# Design review: a minibinder against an amidase domain-containing protein

A phenylalanine on a surface loop marked the middle of this site on the target, an amidase domain-containing protein from Candidatus Faecousia sp. An 87-residue minibinder was modeled against it. All structures here were computed, and every effect on binding is a prediction drawn from them rather than a measurement.

Target sequence: MDFSRERAQAYAHRWAFGRNPEYLAFDRLGGDCTSFVSQCLLAGGAPEDPTPLWGWYYRSGNDKAPAWSGVEPFWRFFTRSDRKDGLRGVECGPEDLQPGDVIQLSFDGRRYAHCLLVVGTGRQILVCAHDEDSDFRPLSTYERQKTRFLHWMLPSSSALPSASGE

Starting binder: SEIDATVEAFAGMSIEEKYAKLEEYEDQIAERMTEFLSALPPEERREVRRLRRLAYAVFLLLHAGSSPESQREAREEAREALREAEQ

Predicted structure:
Amino acid sequence: MDFSRERAQAYAHRWAFGRNPEYLAFDRLGGDCTSFVSQCLLAGGAPEDPTPLWGWYYRSGNDKAPAWSGVEPFWRFFTRSDRKDGLRGVECGPEDLQPGDVIQLSFDGRRYAHCLLVVGTGRQILVCAHDEDSDFRPLSTYERQKTRFLHWMLPSSSALPSASGE
Amino acid sequence: SEIDATVEAFAGMSIEEKYAKLEEYEDQIAERMTEFLSALPPEERREVRRLRRLAYAVFLLLHAGSSPESQREAREEAREALREAEQ
């Protein structure tokens, strides 16, 4: 799997203020934030997992995994420790973020309810998001009670790990 | 055209210069965005949108592949990014 942080960012900038017609807009159906981030990751090369209920995929507005469009299912799918294939992430501190990583926000301190794609980590963390549509937006402008950071762990090589004696 | 000249100026920058230019636009956007975009006054929204198009054009050219085909594609995408149709 060859995930490109740059392609994910390019998609995010391209669609930050629009809706890709290949996908249902969830703006009035609970929010579009997670589906937008999923689209960015797919554009970056993250492979879908077609497993019903527990995977991460989109076929149509009526046939998609909960992880494609839901904040908590997204987090659970990408951080599952038992996954060996595809794009995997680990929770990190803000100092470990790179462009193409993900941030989730809780506004009430109990439930995470928003999902953002990182596009800058220089002086400030900058994000792209849907609802409110944002591009190059500083993380500091969000009112939030809790924040969690998801860092992508890429396979360091093909499936020939140290088990082959190296 | 003004768009063509801008794209060629960006494309002519070294990789270091492109990174610096992108950071410059990012800083200007961050300084103006004290809230999300739709909460800003109309003139500020227009300026942030202009800066965003410039940043995105530089980003595309910065990450373009070295082949002639990749370079042509990146220039066309950057021109399209700068060619935002408005009301």

That phenylalanine was target F136, and binder helices 2 and 3 both leaned on it. The binder loop joining them ran past target E132, R137 and P138, while helix 3 continued along the target helix that carries E6, Q9, A10 and H13. Each trial mutated the baseline, meaning the best binder up to that point.

## Helix 3 and the connecting loop

Trial 1 combined F36→D and F59→H. Binder F36 had rested on target E132 and R137, and binder F59 on target Q9 and A10. The variant was predicted to lose affinity and was set aside. It had no reliable bound pose, and the loss could not be assigned to either polar replacement alone.

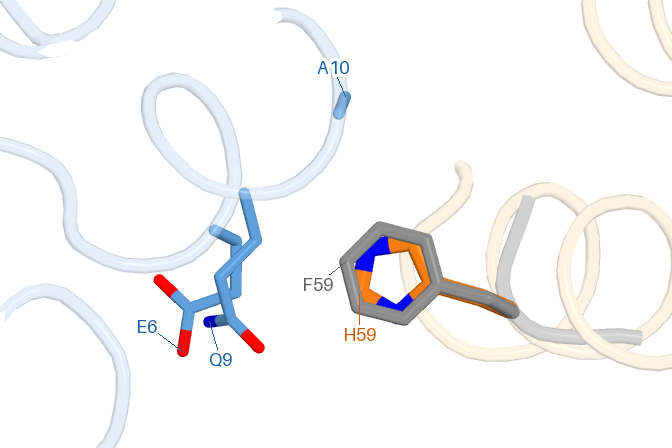
F59→H laid onto the earlier design's pose, with the old side chain gray, the new one orange, and target E6, Q9 and A10 blue. These views use one predicted model apiece and draw its polar contacts as dashes; the text follows the consensus of the predictions, so the two can differ.

Trial 2 paired F36→P, at the loop position facing target E132 and R137, with Y56→F in helix 3, where the tyrosine had touched target H13. Afterward, the binder was predicted to hold the target far more tightly than the baseline did, and both mutations were carried forward. P36 kept the contact with target R137, while F56 met target A10, H13 and R14. Proline may have stiffened the loop, and shedding the hydroxyl may have let the ring settle closer, but their contributions were not separated.

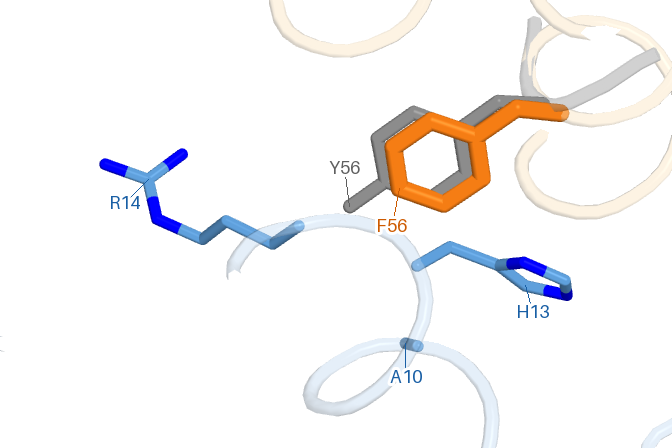
Y56→F beside target A10, H13 and R14.

In trial 3, F59→N replaced a ring that now lay across target E6, Q9 and A10. Predicted binding was greatly reduced, and F59 stayed. No dependable pose emerged. A small polar amide probably could not cover the helix surface as the ring had.

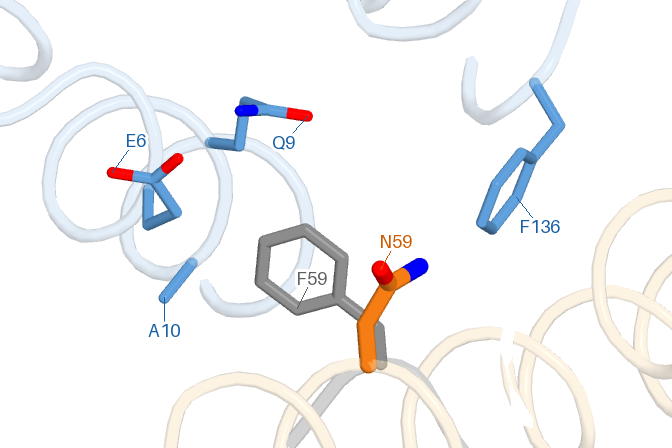
F59→N laid onto the earlier design's pose, with target E6, Q9, A10 and F136.

Trial 4 made M33→D in the loop, where methionine had lain against target R137 and P138. This variant lost much of its predicted affinity and was dropped. Its placement was uncertain. Despite the nearby arginine, the position seemed to need nonpolar contact more than a negative charge.

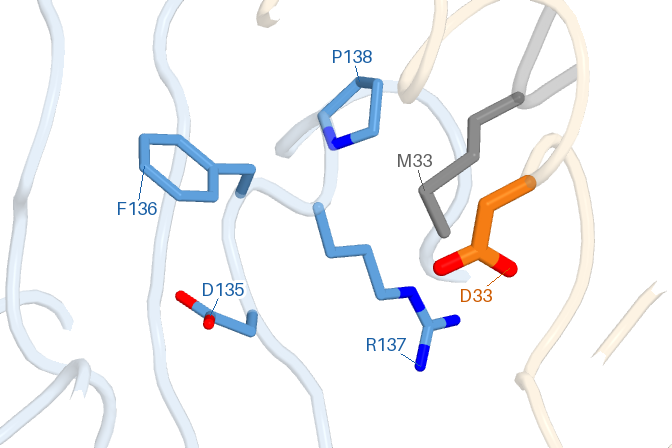
M33→D beside target D135, F136, R137 and P138.

Trial 5 made E35→M at a loop residue that only grazed target T141. The modeled binder held on more tightly than the baseline, so M35 was kept. Methionine also just brushed target T141, leaving the gain unexplained by contacts.

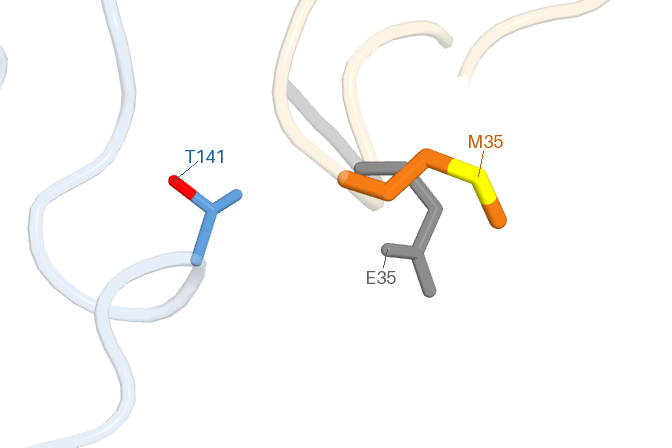
E35→M beside target T141.

Trial 6 tested F59→L, replacing a ring that touched target E6, Q9, A10 and H13 in this baseline. Computed binding fell sharply, and the mutation was discarded. The variant could not be placed with confidence. Hydrophobicity alone was apparently insufficient, which suggested that the ring's breadth and flatness mattered.

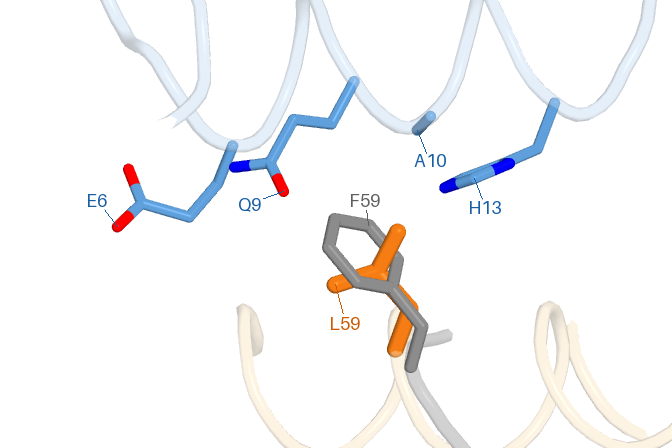
F59→L beside target E6, Q9, A10 and H13.

Trial 7 combined P36→E and L37→S in the loop, where proline had contacted target R137 and leucine target F17. The variant was predicted to lose affinity and was not kept. E36 sat near the like charge of target E132, and S37 left target F17, only skimming that same glutamate. Repulsion, lost nonpolar contact or both could have been responsible.

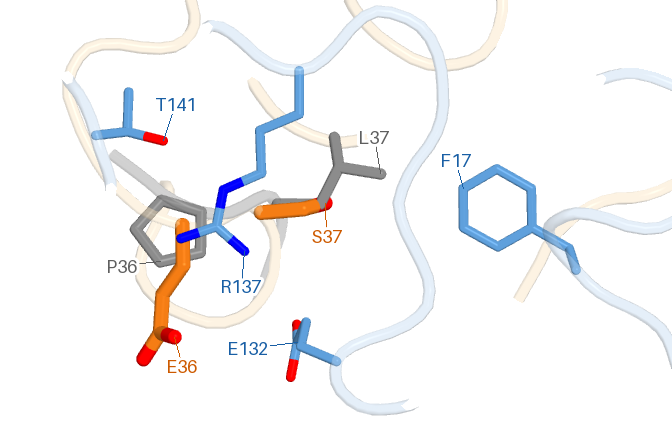
P36→E and L37→S with target F17, E132, R137 and T141.

## The helices around target F136 and F17, and the rim

Trial 8 joined E26→L with F59→M. Binder E26, in helix 2, had rested on target L126 and F136, and binder F59 on the target helix. The binder was then expected to hold far more loosely than the baseline, which stood. It adopted a different pose in which neither new residue made a lasting contact, so the cause could not be localized.

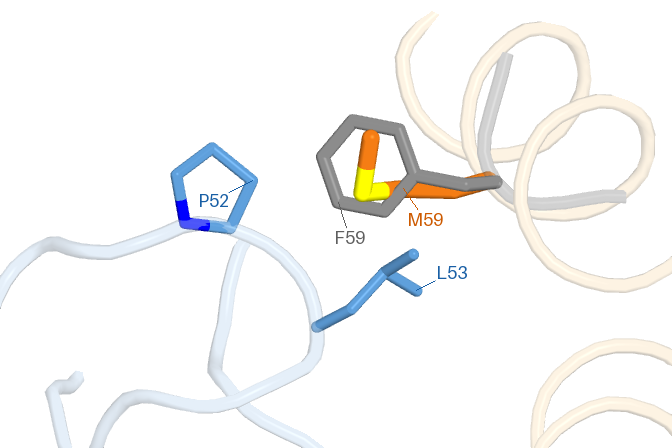
F59→M with the old binder laid onto the new pose, near target P52 and L53.

Trial 9 made R49→K in helix 3, where arginine had lightly brushed target F17. Predicted binding was essentially unaltered, and R49 was retained. Lysine found no steady partner, although a backbone hydrogen bond appeared between binder L37 and target E132. Swapping one positive side chain for another at a marginal contact plausibly changed little.

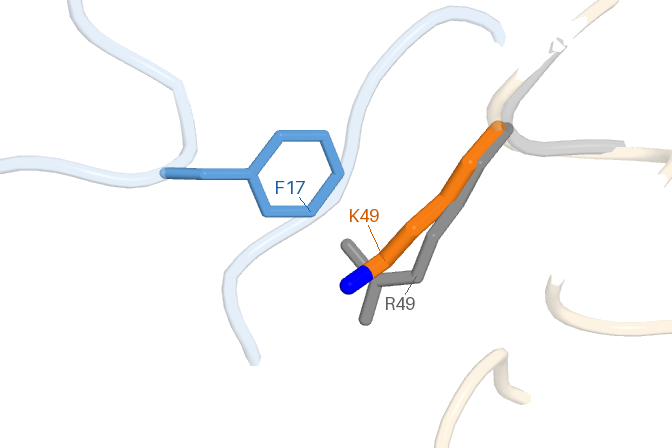
R49→K beside target F17.

Trial 10 introduced E26→W and P36→Y, replacing the glutamate against target L126 and F136 and the proline against target R137. The variant suffered a large predicted loss of affinity and was rejected. It gave no trustworthy pose. Tryptophan may have crowded the target surface, or the loop may have loosened without proline.

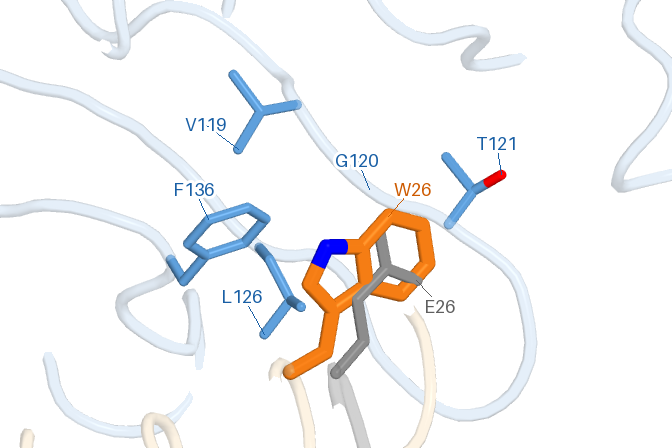
E26→W with target V119, G120, T121, L126 and F136.

Trial 11 combined M35→I and E77→H. Binder M35 had grazed target T141, and E77, in binder helix 4, had formed a salt bridge with target R14. The predicted hold was looser than the baseline's, and neither mutation was kept. I35 still grazed target T141, while H77 had no stable contact and binder E84 paired with target R14 instead. The substitute bridge may have been poorer, or branched isoleucine may have suited the loop less well.

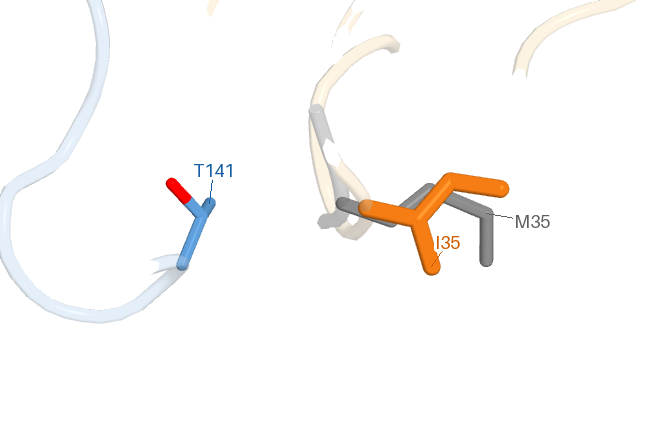
M35→I beside target T141.

Trial 12 made D27→A and A55→L. The aspartate had formed a salt bridge with target R123, and the alanine had sat against target F136. Modeled binding was greatly reduced, leaving the baseline unchanged. With no reliable pose, both the lost charge pair and the added bulk remained possible causes.

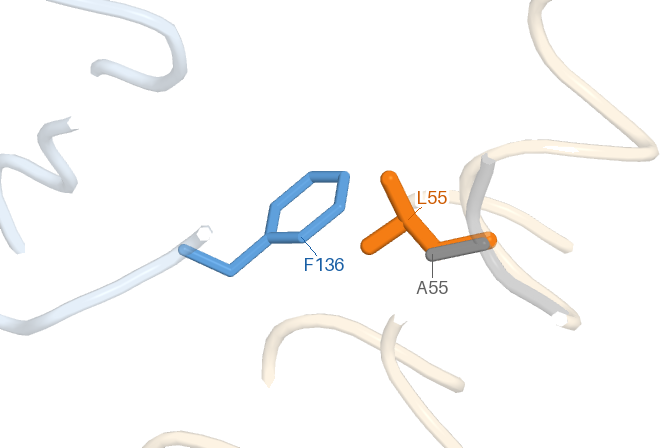
A55→L laid onto the earlier design's pose, beside target F136.

Trial 13 changed the alanine against target F136 on its own, as A55→R. This variant was predicted to lose a great deal of affinity, and A55 stayed. Again no convincing pose was found. Together with the leucine trial, this suggested room for only a small side chain.

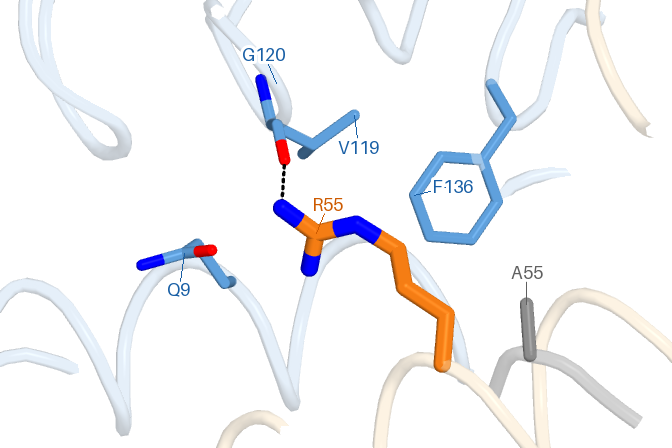
A55→R with target Q9, V119, G120 and F136.

Trial 14 paired R49→Y with F56→L. The arginine had skimmed target F17, and the phenylalanine had lain on target H13 and R14. The binder was predicted to hold far more loosely than the baseline, and both mutations were dropped. Y49 settled on target F17, but L56 hardly reached target H13 and R14. Contacts shifted elsewhere too: binder E26 left target L126, binder D27 left target R123, and binder A30 replaced M33 against target P138. Losing the ring at position 56 may have unseated the binder, though the tyrosine could have contributed.

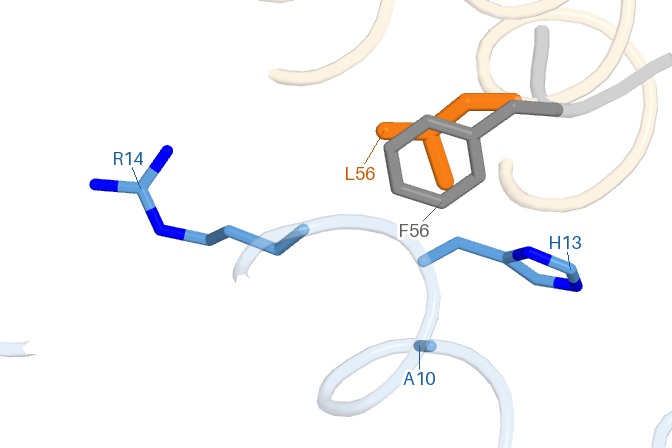
F56→L beside target A10, H13 and R14.

Trial 15 made R52→Q in helix 3. The arginine had touched target F17, D135 and F136, with a salt bridge to that aspartate and a hydrogen bond to the backbone of target H13. Predicted binding was enhanced, and Q52 entered the baseline. Glutamine stayed against target D135 and F136 and hydrogen-bonded to the aspartate's backbone. Binder L22 now reached target F136, and binder R49 rested on target F17. The shorter side chain may have allowed a closer fit that outweighed the lost salt bridge.

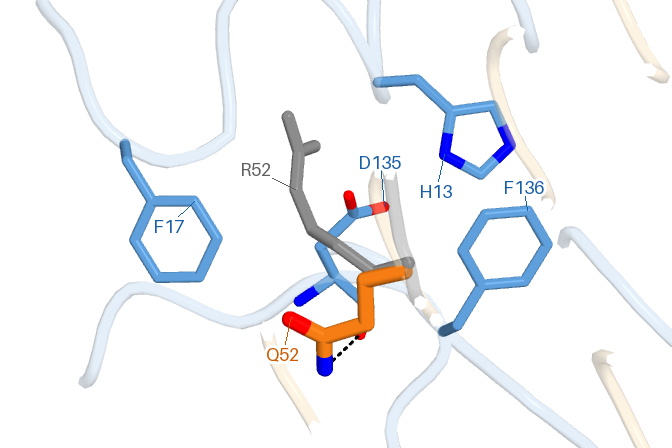
R52→Q with target H13, F17, D135 and F136.

Trial 16 combined L22→F and F59→L, where leucine had touched target F136 and phenylalanine had covered target E6, Q9 and A10. The variant lost predicted affinity and was set aside. F22 remained on target F136 and binder F56 gained target A10, but L59 only brushed target Q9 and H13. Given trial 6, the missing ring at position 59 was the likelier cause.

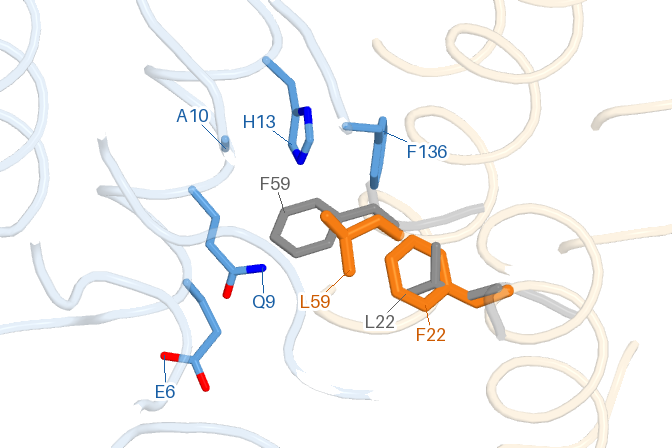
F59→L and L22→F with target E6, Q9, A10, H13 and F136.

Trial 17 made E26→N and R49→E, at residues that had rested on target L126 and F136 and on target F17, respectively. The binder was expected to hold far more loosely than the baseline, so neither was adopted. N26 kept its neighbors, but E49 lost touch with the target, and binder L22 came away from target F136. Reduced cover of the target's aromatic rings, or the charge reversal, may have accounted for the loss.

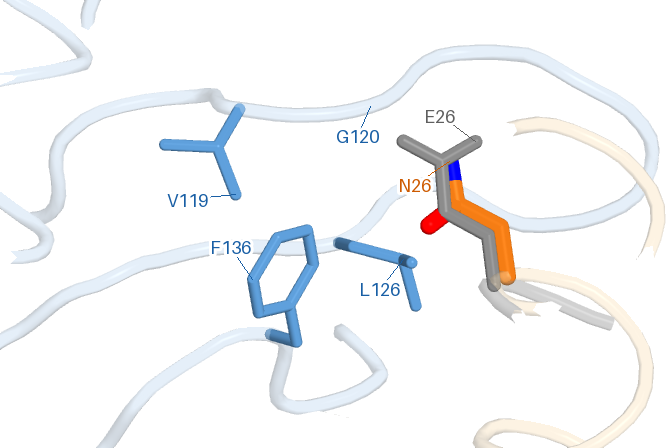
E26→N with target V119, G120, L126 and F136.

## The whole interface

The best design came from trial 15 and carried E35→M, F36→P, R52→Q and Y56→F. It was predicted to bind far better than the start, and its interface was modeled with confidence.

Final binder: SEIDATVEAFAGMSIEEKYAKLEEYEDQIAERMTMPLSALPPEERREVRRLQRLAFAVFLLLHAGSSPESQREAREEAREALREAEQ

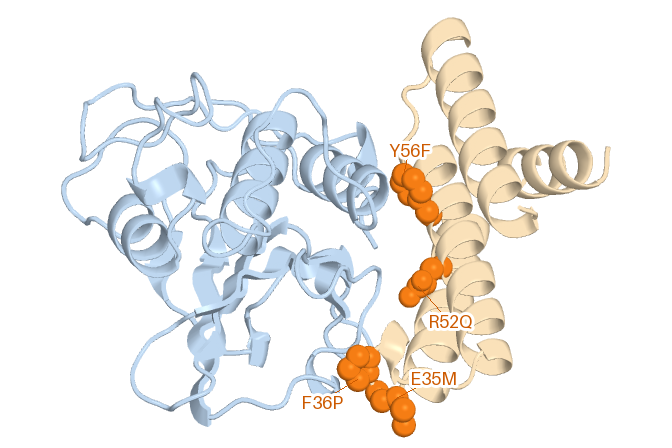
The final complex, with the target pale blue, the binder pale orange and the side chains that differ from the start as orange spheres.

Along the target helix, the predictions favored phenylalanine at binder positions 56 and 59. The evidence was strongest at 59, where even leucine fell well short. Around target F136, they favored a small alanine at 55 and glutamine over arginine at 52, alongside binder L22, E26 and I29. In the binder loop, they favored nonpolar residues: M33 and P36 against target R137, L37 against target F17, and M35 for reasons the contacts did not show. At the rim, binder R49 lay on target F17, and binder E31 and E77 paired with target R123 and R14. Support for binder E26, P36, L37, F56 and E77 came only from paired mutations, and I29 and E31 were never varied.

The predictions argued against losing either ring on helix 3, adding bulk at position 55, or placing acidic side chains at loop positions 33 and 36.